# Nanobody substitutions against an Acetobacteraceae HPt domain

This site on an HPt domain-containing protein from Acetobacteraceae is mostly helical, and it mixes aliphatic side chains with aspartates and arginines. A binder has to cover the nonpolar surface without crowding it or stripping water from charges that have no other partner. All binding outcomes here rest on interface scores from predicted structures, so both structures and outcomes are computed rather than measured.

Target sequence: MAPAAGTMPRSVTPGRRVIDLGWVIMRPLFTVSAIDPSIAGQLADDLPPEIFRRIIATFEADLARLTGELTQSAGEGDLDGYLRAAHSLAGAAAAVGARRLEVEARTAMDPAQPVSPSEVLPRLSAESRSALQELHQLAGN

Starting nanobody: QVQLQESGGGLVQPGGSLRLSCAASGSTFGSSIMGWYRQPPGKQREWVATIIGPISIFYADSVKGRFAISRDNAKNTVYLQMNDLKPEDTAVYYCNALLDGVWSWGQGTQVTVSS

A model of the two together, with the target as the first chain:
Amino acid sequence: MAPAAGTMPRSVTPGRRVIDLGWVIMRPLFTVSAIDPSIAGQLADDLPPEIFRRIIATFEADLARLTGELTQSAGEGDLDGYLRAAHSLAGAAAAVGARRLEVEARTAMDPAQPVSPSEVLPRLSAESRSALQELHQLAGN
Amino acid sequence: QVQLQESGGGLVQPGGSLRLSCAASGSTFGSSIMGWYRQPPGKQREWVATIIGPISIFYADSVKGRFAISRDNAKNTVYLQMNDLKPEDTAVYYCNALLDGVWSWGQGTQVTVSS
Repeated sequence: MAPAAGTMPRSVTPGRRVIDLGWVIMRPLFTVSAIDPSIAGQLADDLPPEIFRRIIATFEADLARLTGELTQSAGEGDLDGYLRAAHSLAGAAAAVGARRLEVEARTAMDPAQPVSPSEVLPRLSAESRSALQELHQLAGN
Repeated sequence: QVQLQESGGGLVQPGGSLRLSCAASGSTFGSSIMGWYRQPPGKQREWVATIIGPISIFYADSVKGRFAISRDNAKNTVYLQMNDLKPEDTAVYYCNALLDGVWSWGQGTQVTVSS
């Protein structure tokens, strides 16, 4: 077993302990952000800002349409429509590097391990909002 | 790893046409972003065109109406049809694509528009 925190060396410089604890060692970068910066950052860098903003606007319109289709299909018991909309949402998310949203959408479309719409739809909505916020930050909004 | 290879470049007179191809090897071509960029002699690389999925297409103002980007997922290929070519279109043309979450770039193909 790994030793408890009380086995840490005693240091006369308290500020160094705070820096070491908070940042560098504990978290893989990609599991924290909604948008993969290696994907969306290159788009933001390589495209005129106006074009990047139009891509974000297209993605936002797709999110609104697809989450509406998911909600409607769930309410009507239309499994095929629900799965098709989840698949489309996963593709749209992948195209802009919305990796957390993509994962949630693929969970929703997995018929081998079904998750109820009441559990997954709120998560899809929250991740959609997070992805848009981070994309807008990349665009300088 | 996915590799992209451009082809179709060459020497053409003003007003002529060329079609560039960019083929991916060992790849799933999916619903990715694909684009064309160019680097004129002595200048920085500049964006030309982007296609996202089947229908979202964007062009730089300097090529709008003359160039057309398209994709054929069955052949794992993206195309750039270049019409009404002008001397200022002279450049090395590069493709890129977002495939399986990773950006890939080709090595480039030379287009020269000269009398």

Residues are numbered sequentially along each chain, not by an antibody scheme. In the starting model, binder framework residue Tyr37 rests on target Asp46, and binder Trp47 covers target Leu47, Pro48 and Ile51. Binder Ile33 meets target Leu43, while CDR2 lies around target Ile55 and CDR3 around target Ile39. Each step alters the parent sequence, meaning the best binder so far, and is compared with it.

## 1. Ser31 to Phe

Binder Ser31, in CDR1, has no stable contact with the target. With Phe in its place, computed binding goes down sharply. The variant cannot be placed reliably on the target, so contacts offer no explanation, and Ser31 stays.

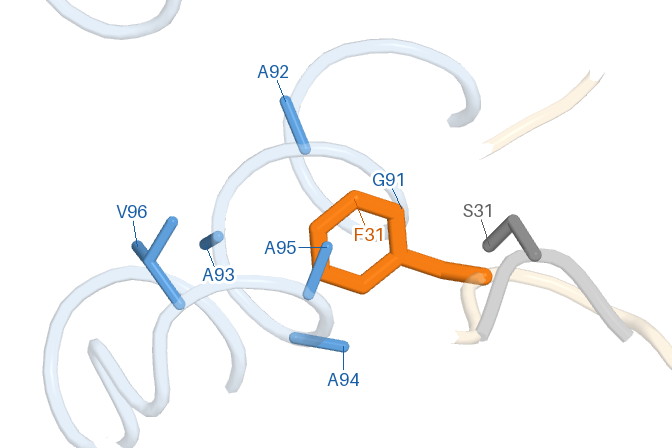
Ser31 to Phe, overlaid on the parent pose near target Gly91 through Val96, with the old side chain gray, the new one orange and target residues blue. Each close-up shows one of several predicted models, with close polar atoms joined by dashes; the text counts only contacts that most of the models share.

## 2. Ser32 to Tyr

The next CDR1 residue, Ser32, also lacks a steady partner. The Tyr variant scores below the parent sequence and is set aside. The ring finds no lasting contact either, which leaves the loss unexplained.

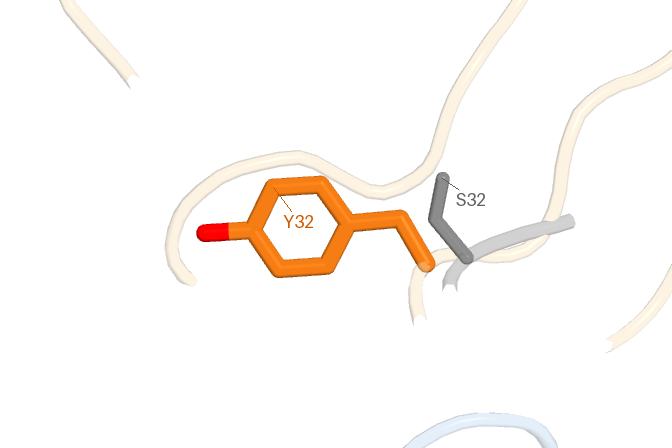
Ser32 to Tyr, with no target residue near enough to draw.

## 3. Gly101 to Ser

Gly101, in the binder's CDR3, grazes target Ile39 and Arg99. Ser leaves computed binding about level and is not kept. It brushes the same residues, suggesting that a small side chain fits but adds little.

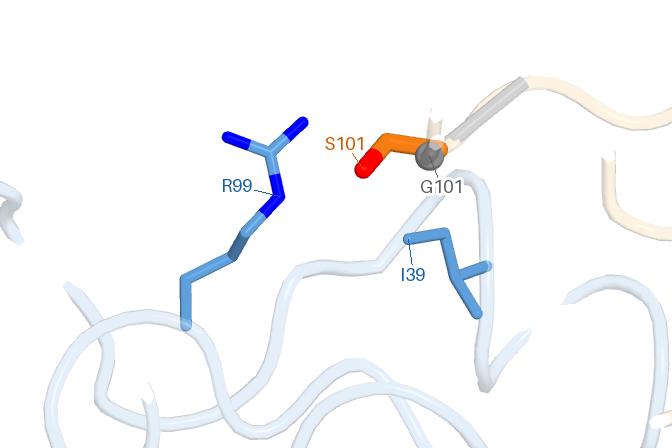
Gly101 to Ser beside target Ile39 and Arg99.

## 4. Gly101 to Leu

The same glycine, at the fringe of target Ile39 and Arg99, now becomes Leu. This is predicted to destabilize the complex severely, and Gly remains. No dependable pose emerges, though the contrast with Ser suggests limited tolerance for bulk.

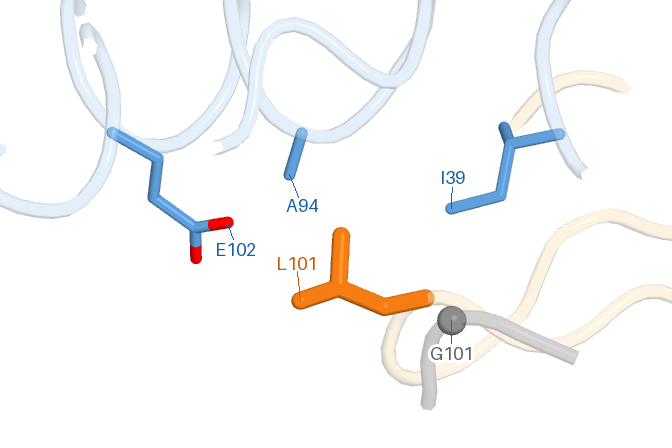
Gly101 to Leu with target Ile39, Ala94 and Glu102.

## 5. Ile52 to Phe

Binder Ile52, in CDR2, packs against target Ile55. Phe is predicted to boost binding and enters the parent sequence. It retains that contact and also reaches target Thr58, Ala95 and Val96. The broader ring probably bridges helical surfaces that Ile cannot span, burying more nonpolar area.

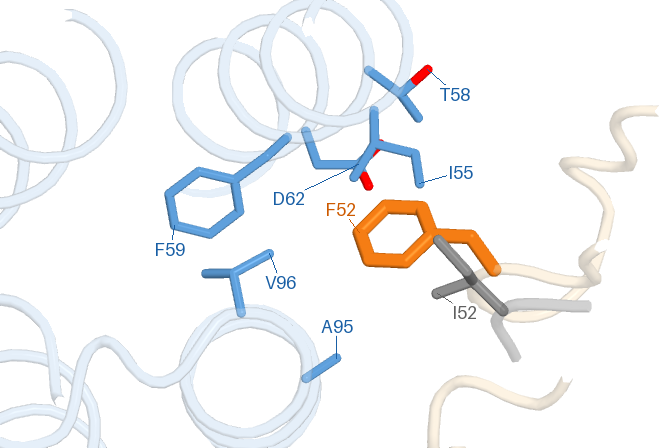
Ile52 to Phe among target Ile55, Thr58, Phe59, Asp62, Ala95 and Val96.

## 6. Gly101 to Ser

With Phe52 present, the backbone of binder Gly101 hydrogen-bonds to target Arg99. The Ser variant scores about the same as the parent sequence, which keeps Gly. The bond gives way to glancing contact with target Ile39 and Arg99, so it seems to contribute little.

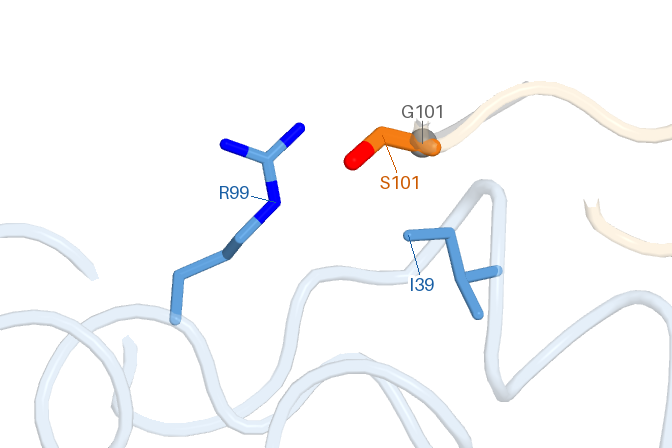
Gly101 to Ser near target Ile39 and Arg99.

## 7. Asn96 to Asp and Trp103 to Ser

In CDR3, binder Asn96 skims target Asp46, while binder Trp103 hydrogen-bonds to the backbone of target Ile39 and lies against Gln42 and Leu43. Together the substitutions are predicted to diminish binding greatly, and both are dropped. The model yields no trustworthy pose. Losing the indole and placing a negative charge near target Asp46 are both plausible causes, which this step cannot separate.

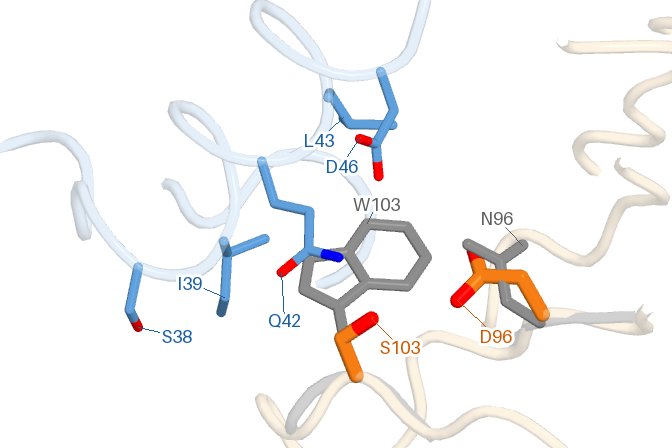
Asn96 to Asp and Trp103 to Ser, overlaid on the parent pose, with target Ser38, Ile39, Gln42, Leu43 and Asp46.

## 8. Trp103 to Val

Here binder Trp103, the partner of target Ile39, Gln42 and Leu43, changes alone. The variant scores far below the parent sequence, so Trp stays. Val touches only target Gln42 and has no side-chain donor for the backbone hydrogen bond. New contacts from binder Ser31 to target Gly91 and binder Ile33 to target Ala95 do not compensate. The site appears to favor the indole's combination of a wide face and an NH group.

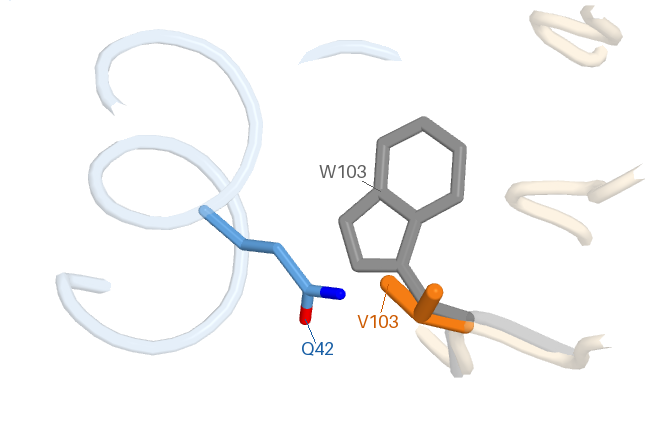
Trp103 to Val beside target Gln42, with the parent binder overlaid on the new pose.

## 9. Phe58 to Tyr and Gly101 to Ile

Binder Phe58, in CDR2, sits against target Ile51, Arg54 and Ile55, and binder Gly101 bonds through its backbone to target Arg99. Computed binding goes down steeply, and neither substitution is retained. Tyr preserves the packing and adds a hydrogen bond to target Thr58, while Ile only grazes target Ile39 and Arg99. Step 4 makes bulk at binder position 101 a suspect, but neither change is tested alone.

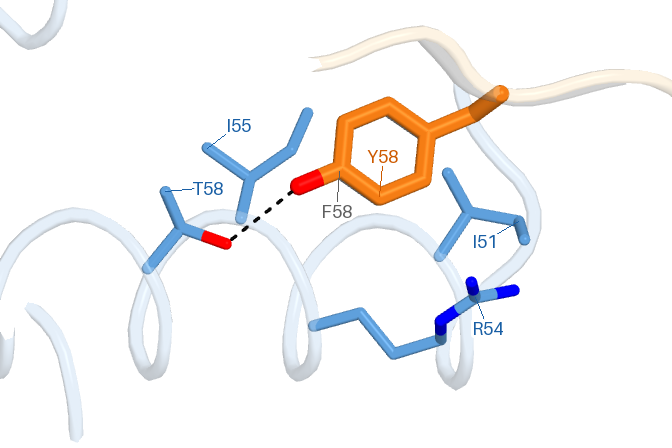
Phe58 to Tyr with target Ile51, Arg54, Ile55 and Thr58, the parent binder overlaid on the new pose.

## 10. Ser56 to Tyr

Ser56, in the binder's CDR2, makes only faint contact with target Thr58. Tyr is predicted to destabilize the complex strongly and is discarded. The ring may be too large here, but without a reliable pose that remains a guess.

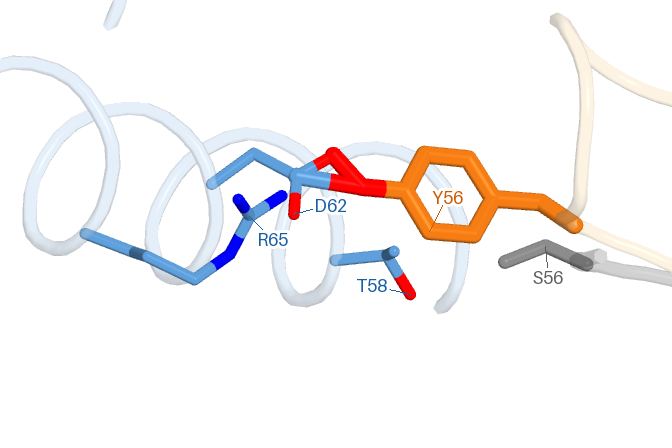
Ser56 to Tyr near target Thr58, Asp62 and Arg65.

## 11. Phe58 to Ser

This substitution replaces the binder ring that covers target Ile51, Arg54 and Ile55. The result scores far below the parent sequence, which retains Phe. Ser still meets target Ile51 and hydrogen-bonds to Arg54, but loses Ile55. Binder Arg45 also gains a salt bridge to target Asp46. These polar interactions, which compete with water, apparently cannot replace the ring's nonpolar burial.

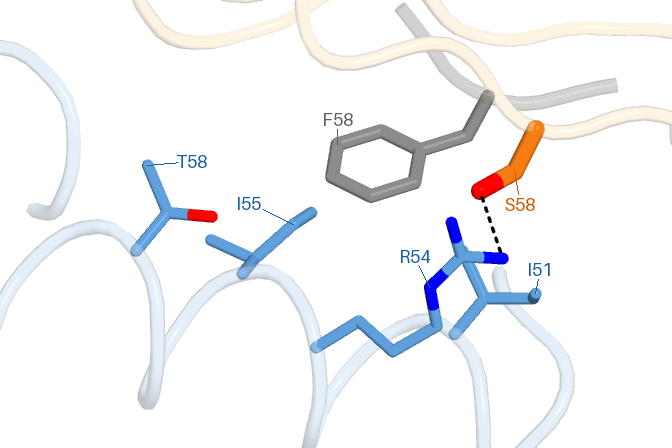
Phe58 to Ser with target Ile51, Arg54, Ile55 and Thr58.

## 12. Ser32 to Tyr

Binder Ser32 still has no steady partner when Tyr is tried again, now alongside Phe52. Computed binding goes up, and Tyr32 joins the parent sequence. It hydrogen-bonds to target Asp62 and lies over Gly91, Ala92 and Ala95, small residues that leave room for a flat ring. Binder Ile33 gains packing against target Ala95, as does binder Trp103 against target Ile39.

Only Phe52 distinguishes this variant from that of step 2. It may seat the binder so that Tyr32 can reach the target, which shows why a substitution can merit another try in a changed background.

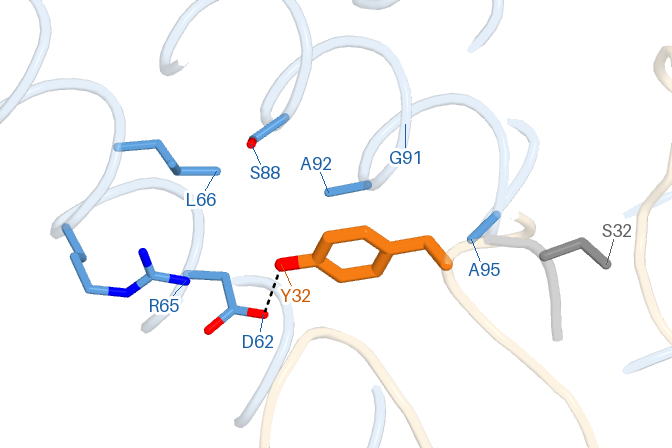
Ser32 to Tyr among target residues including Asp62, Gly91, Ala92 and Ala95.

## 13. Phe29 to Gly and Leu98 to Pro

Binder Phe29, in CDR1, makes no consistent contact, whereas binder Leu98, in CDR3, touches target Ile39, Ala94 and Ala95. The pair of substitutions is predicted to stabilize the complex, and both carry forward. Gly29 has no steady partner either, and Pro98 keeps target Ile39 and Ala95 but loses Ala94, so contacts do not account for the gain. Pro might stiffen CDR3, or Gly might relax CDR1, but neither can be credited alone.

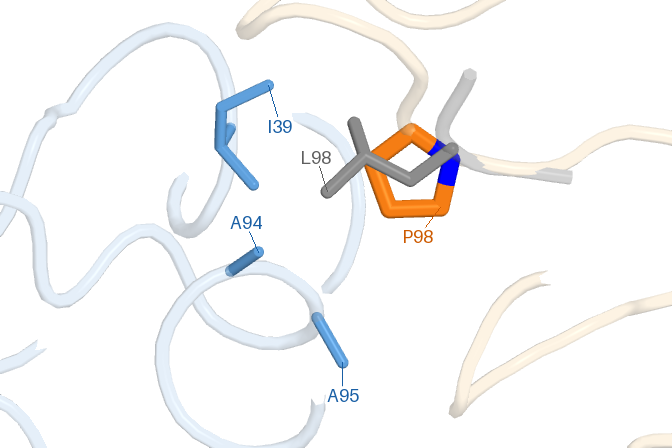
Leu98 to Pro beside target Ile39, Ala94 and Ala95.

## 14. Tyr32 to Asp and Phe52 to Tyr

Binder Tyr32 bonds to and packs against target Asp62 while covering Gly91, Ala92 and Ala95. Binder Phe52 now contacts target Ile55, Thr58, Phe59 and Val96. Changing both is predicted to diminish binding, so the parent sequence stands.

Tyr52 keeps the same partners. Asp32 touches target Gly91 and hydrogen-bonds to the Ala92 backbone, but loses Asp62 and Ala95. Elsewhere, binder Ile33 reaches target Ile55, and hydrogen bonds form from binder Ser56 to target Thr58 and from binder Trp103 to the target Ser38 backbone. Trading a ring for a carboxylate near target Asp62 is a likely cost, although burying the Tyr52 hydroxyl could also matter.

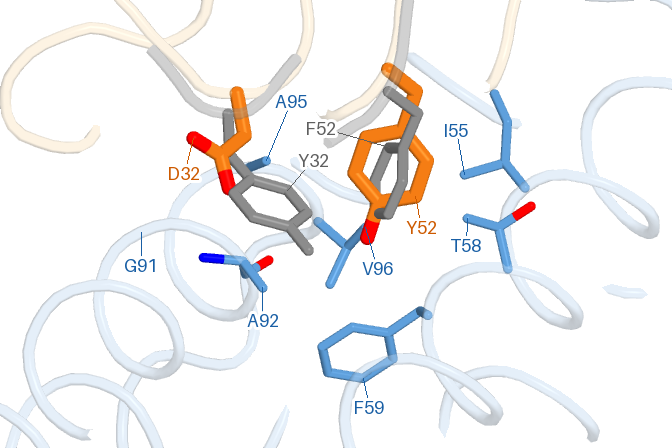
Tyr32 to Asp and Phe52 to Tyr with target Ile55, Thr58, Phe59, Gly91, Ala92, Ala95 and Val96.

## 15. Ser56 to Leu

Binder Ser56, still just brushing target Thr58, becomes Leu. Computed binding goes down, and Ser stays. Leu does pack against target Ile55 and Thr58, so its contacts do not explain the decline. Taken with the Tyr result, this suggests that the loop prefers a small residue here.

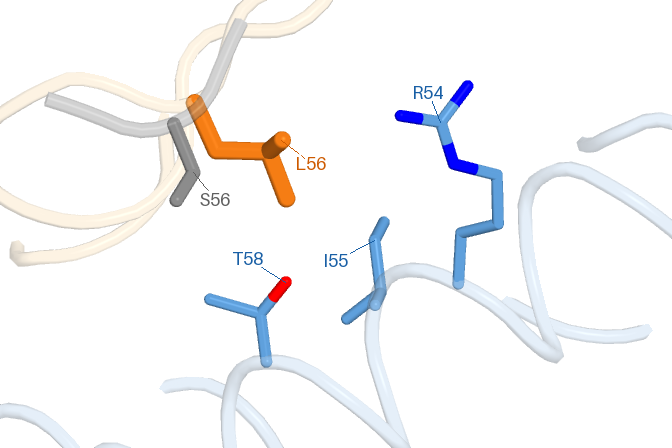
Ser56 to Leu near target Arg54, Ile55 and Thr58.

## 16. Tyr32 to Ile

Ile replaces the binder tyrosine that spans target Asp62, Gly91, Ala92 and Ala95. This variant scores below the parent sequence and is not adopted. Ile retains the alanines but loses target Gly91 and all contact with Asp62. Hydrophobicity alone seems a poor replacement for the reach and hydroxyl of Tyr.

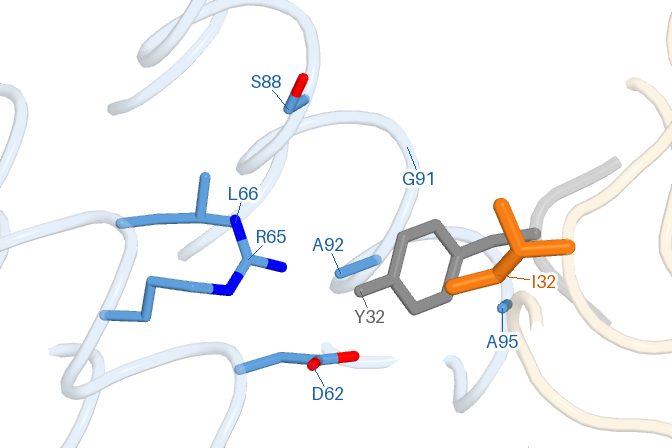
Tyr32 to Ile among target residues including Asp62, Gly91, Ala92 and Ala95.

## What the predictions favor

The best design comes from step 13 and scores far above the starting nanobody. It carries Phe29 to Gly, Ser32 to Tyr, Ile52 to Phe and Leu98 to Pro, and its interface is predicted with confidence.

Final sequence: QVQLQESGGGLVQPGGSLRLSCAASGSTGGSYIMGWYRQPPGKQREWVATIFGPISIFYADSVKGRFAISRDNAKNTVYLQMNDLKPEDTAVYYCNAPLDGVWSWGQGTQVTVSS

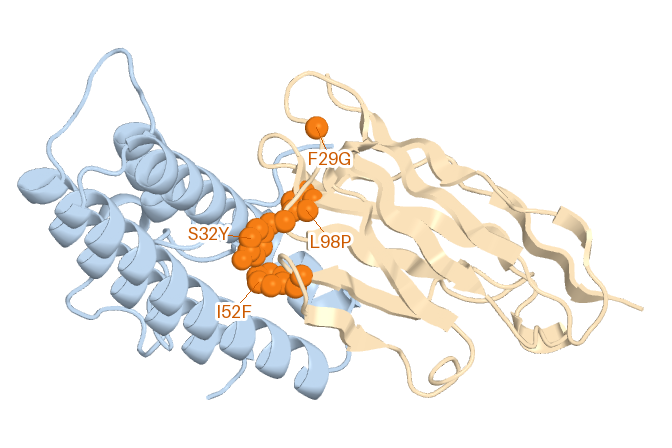
The final complex, with the target pale blue, the binder pale orange and side chains that differ from the start as orange spheres.

The predictions favor aromatic side chains spread across the target's helices. Binder Phe52 and Phe58 cover the nonpolar surface around target Ile55. Binder Trp103 packs against target Ile39, Gln42 and Leu43 and bonds to the Ile39 backbone. With Phe52 in place, binder Tyr32 links target Asp62 to the patch at Gly91, Ala92 and Ala95. Binder Ile33, Tyr37 and Trp47 also line the interface but are never varied, and Pro98 is supported only together with Gly29.

The models favor small residues at binder positions 56 and 101. They disfavor Phe at binder position 31, shrinking the rings at 58 or 103, and exchanging an engaged Tyr32 for Ile. Acidic residues near target Asp46 or Asp62 are suspect, though tested only in paired substitutions. In these predictions, new polar contacts do not make up for removing a well-packed ring.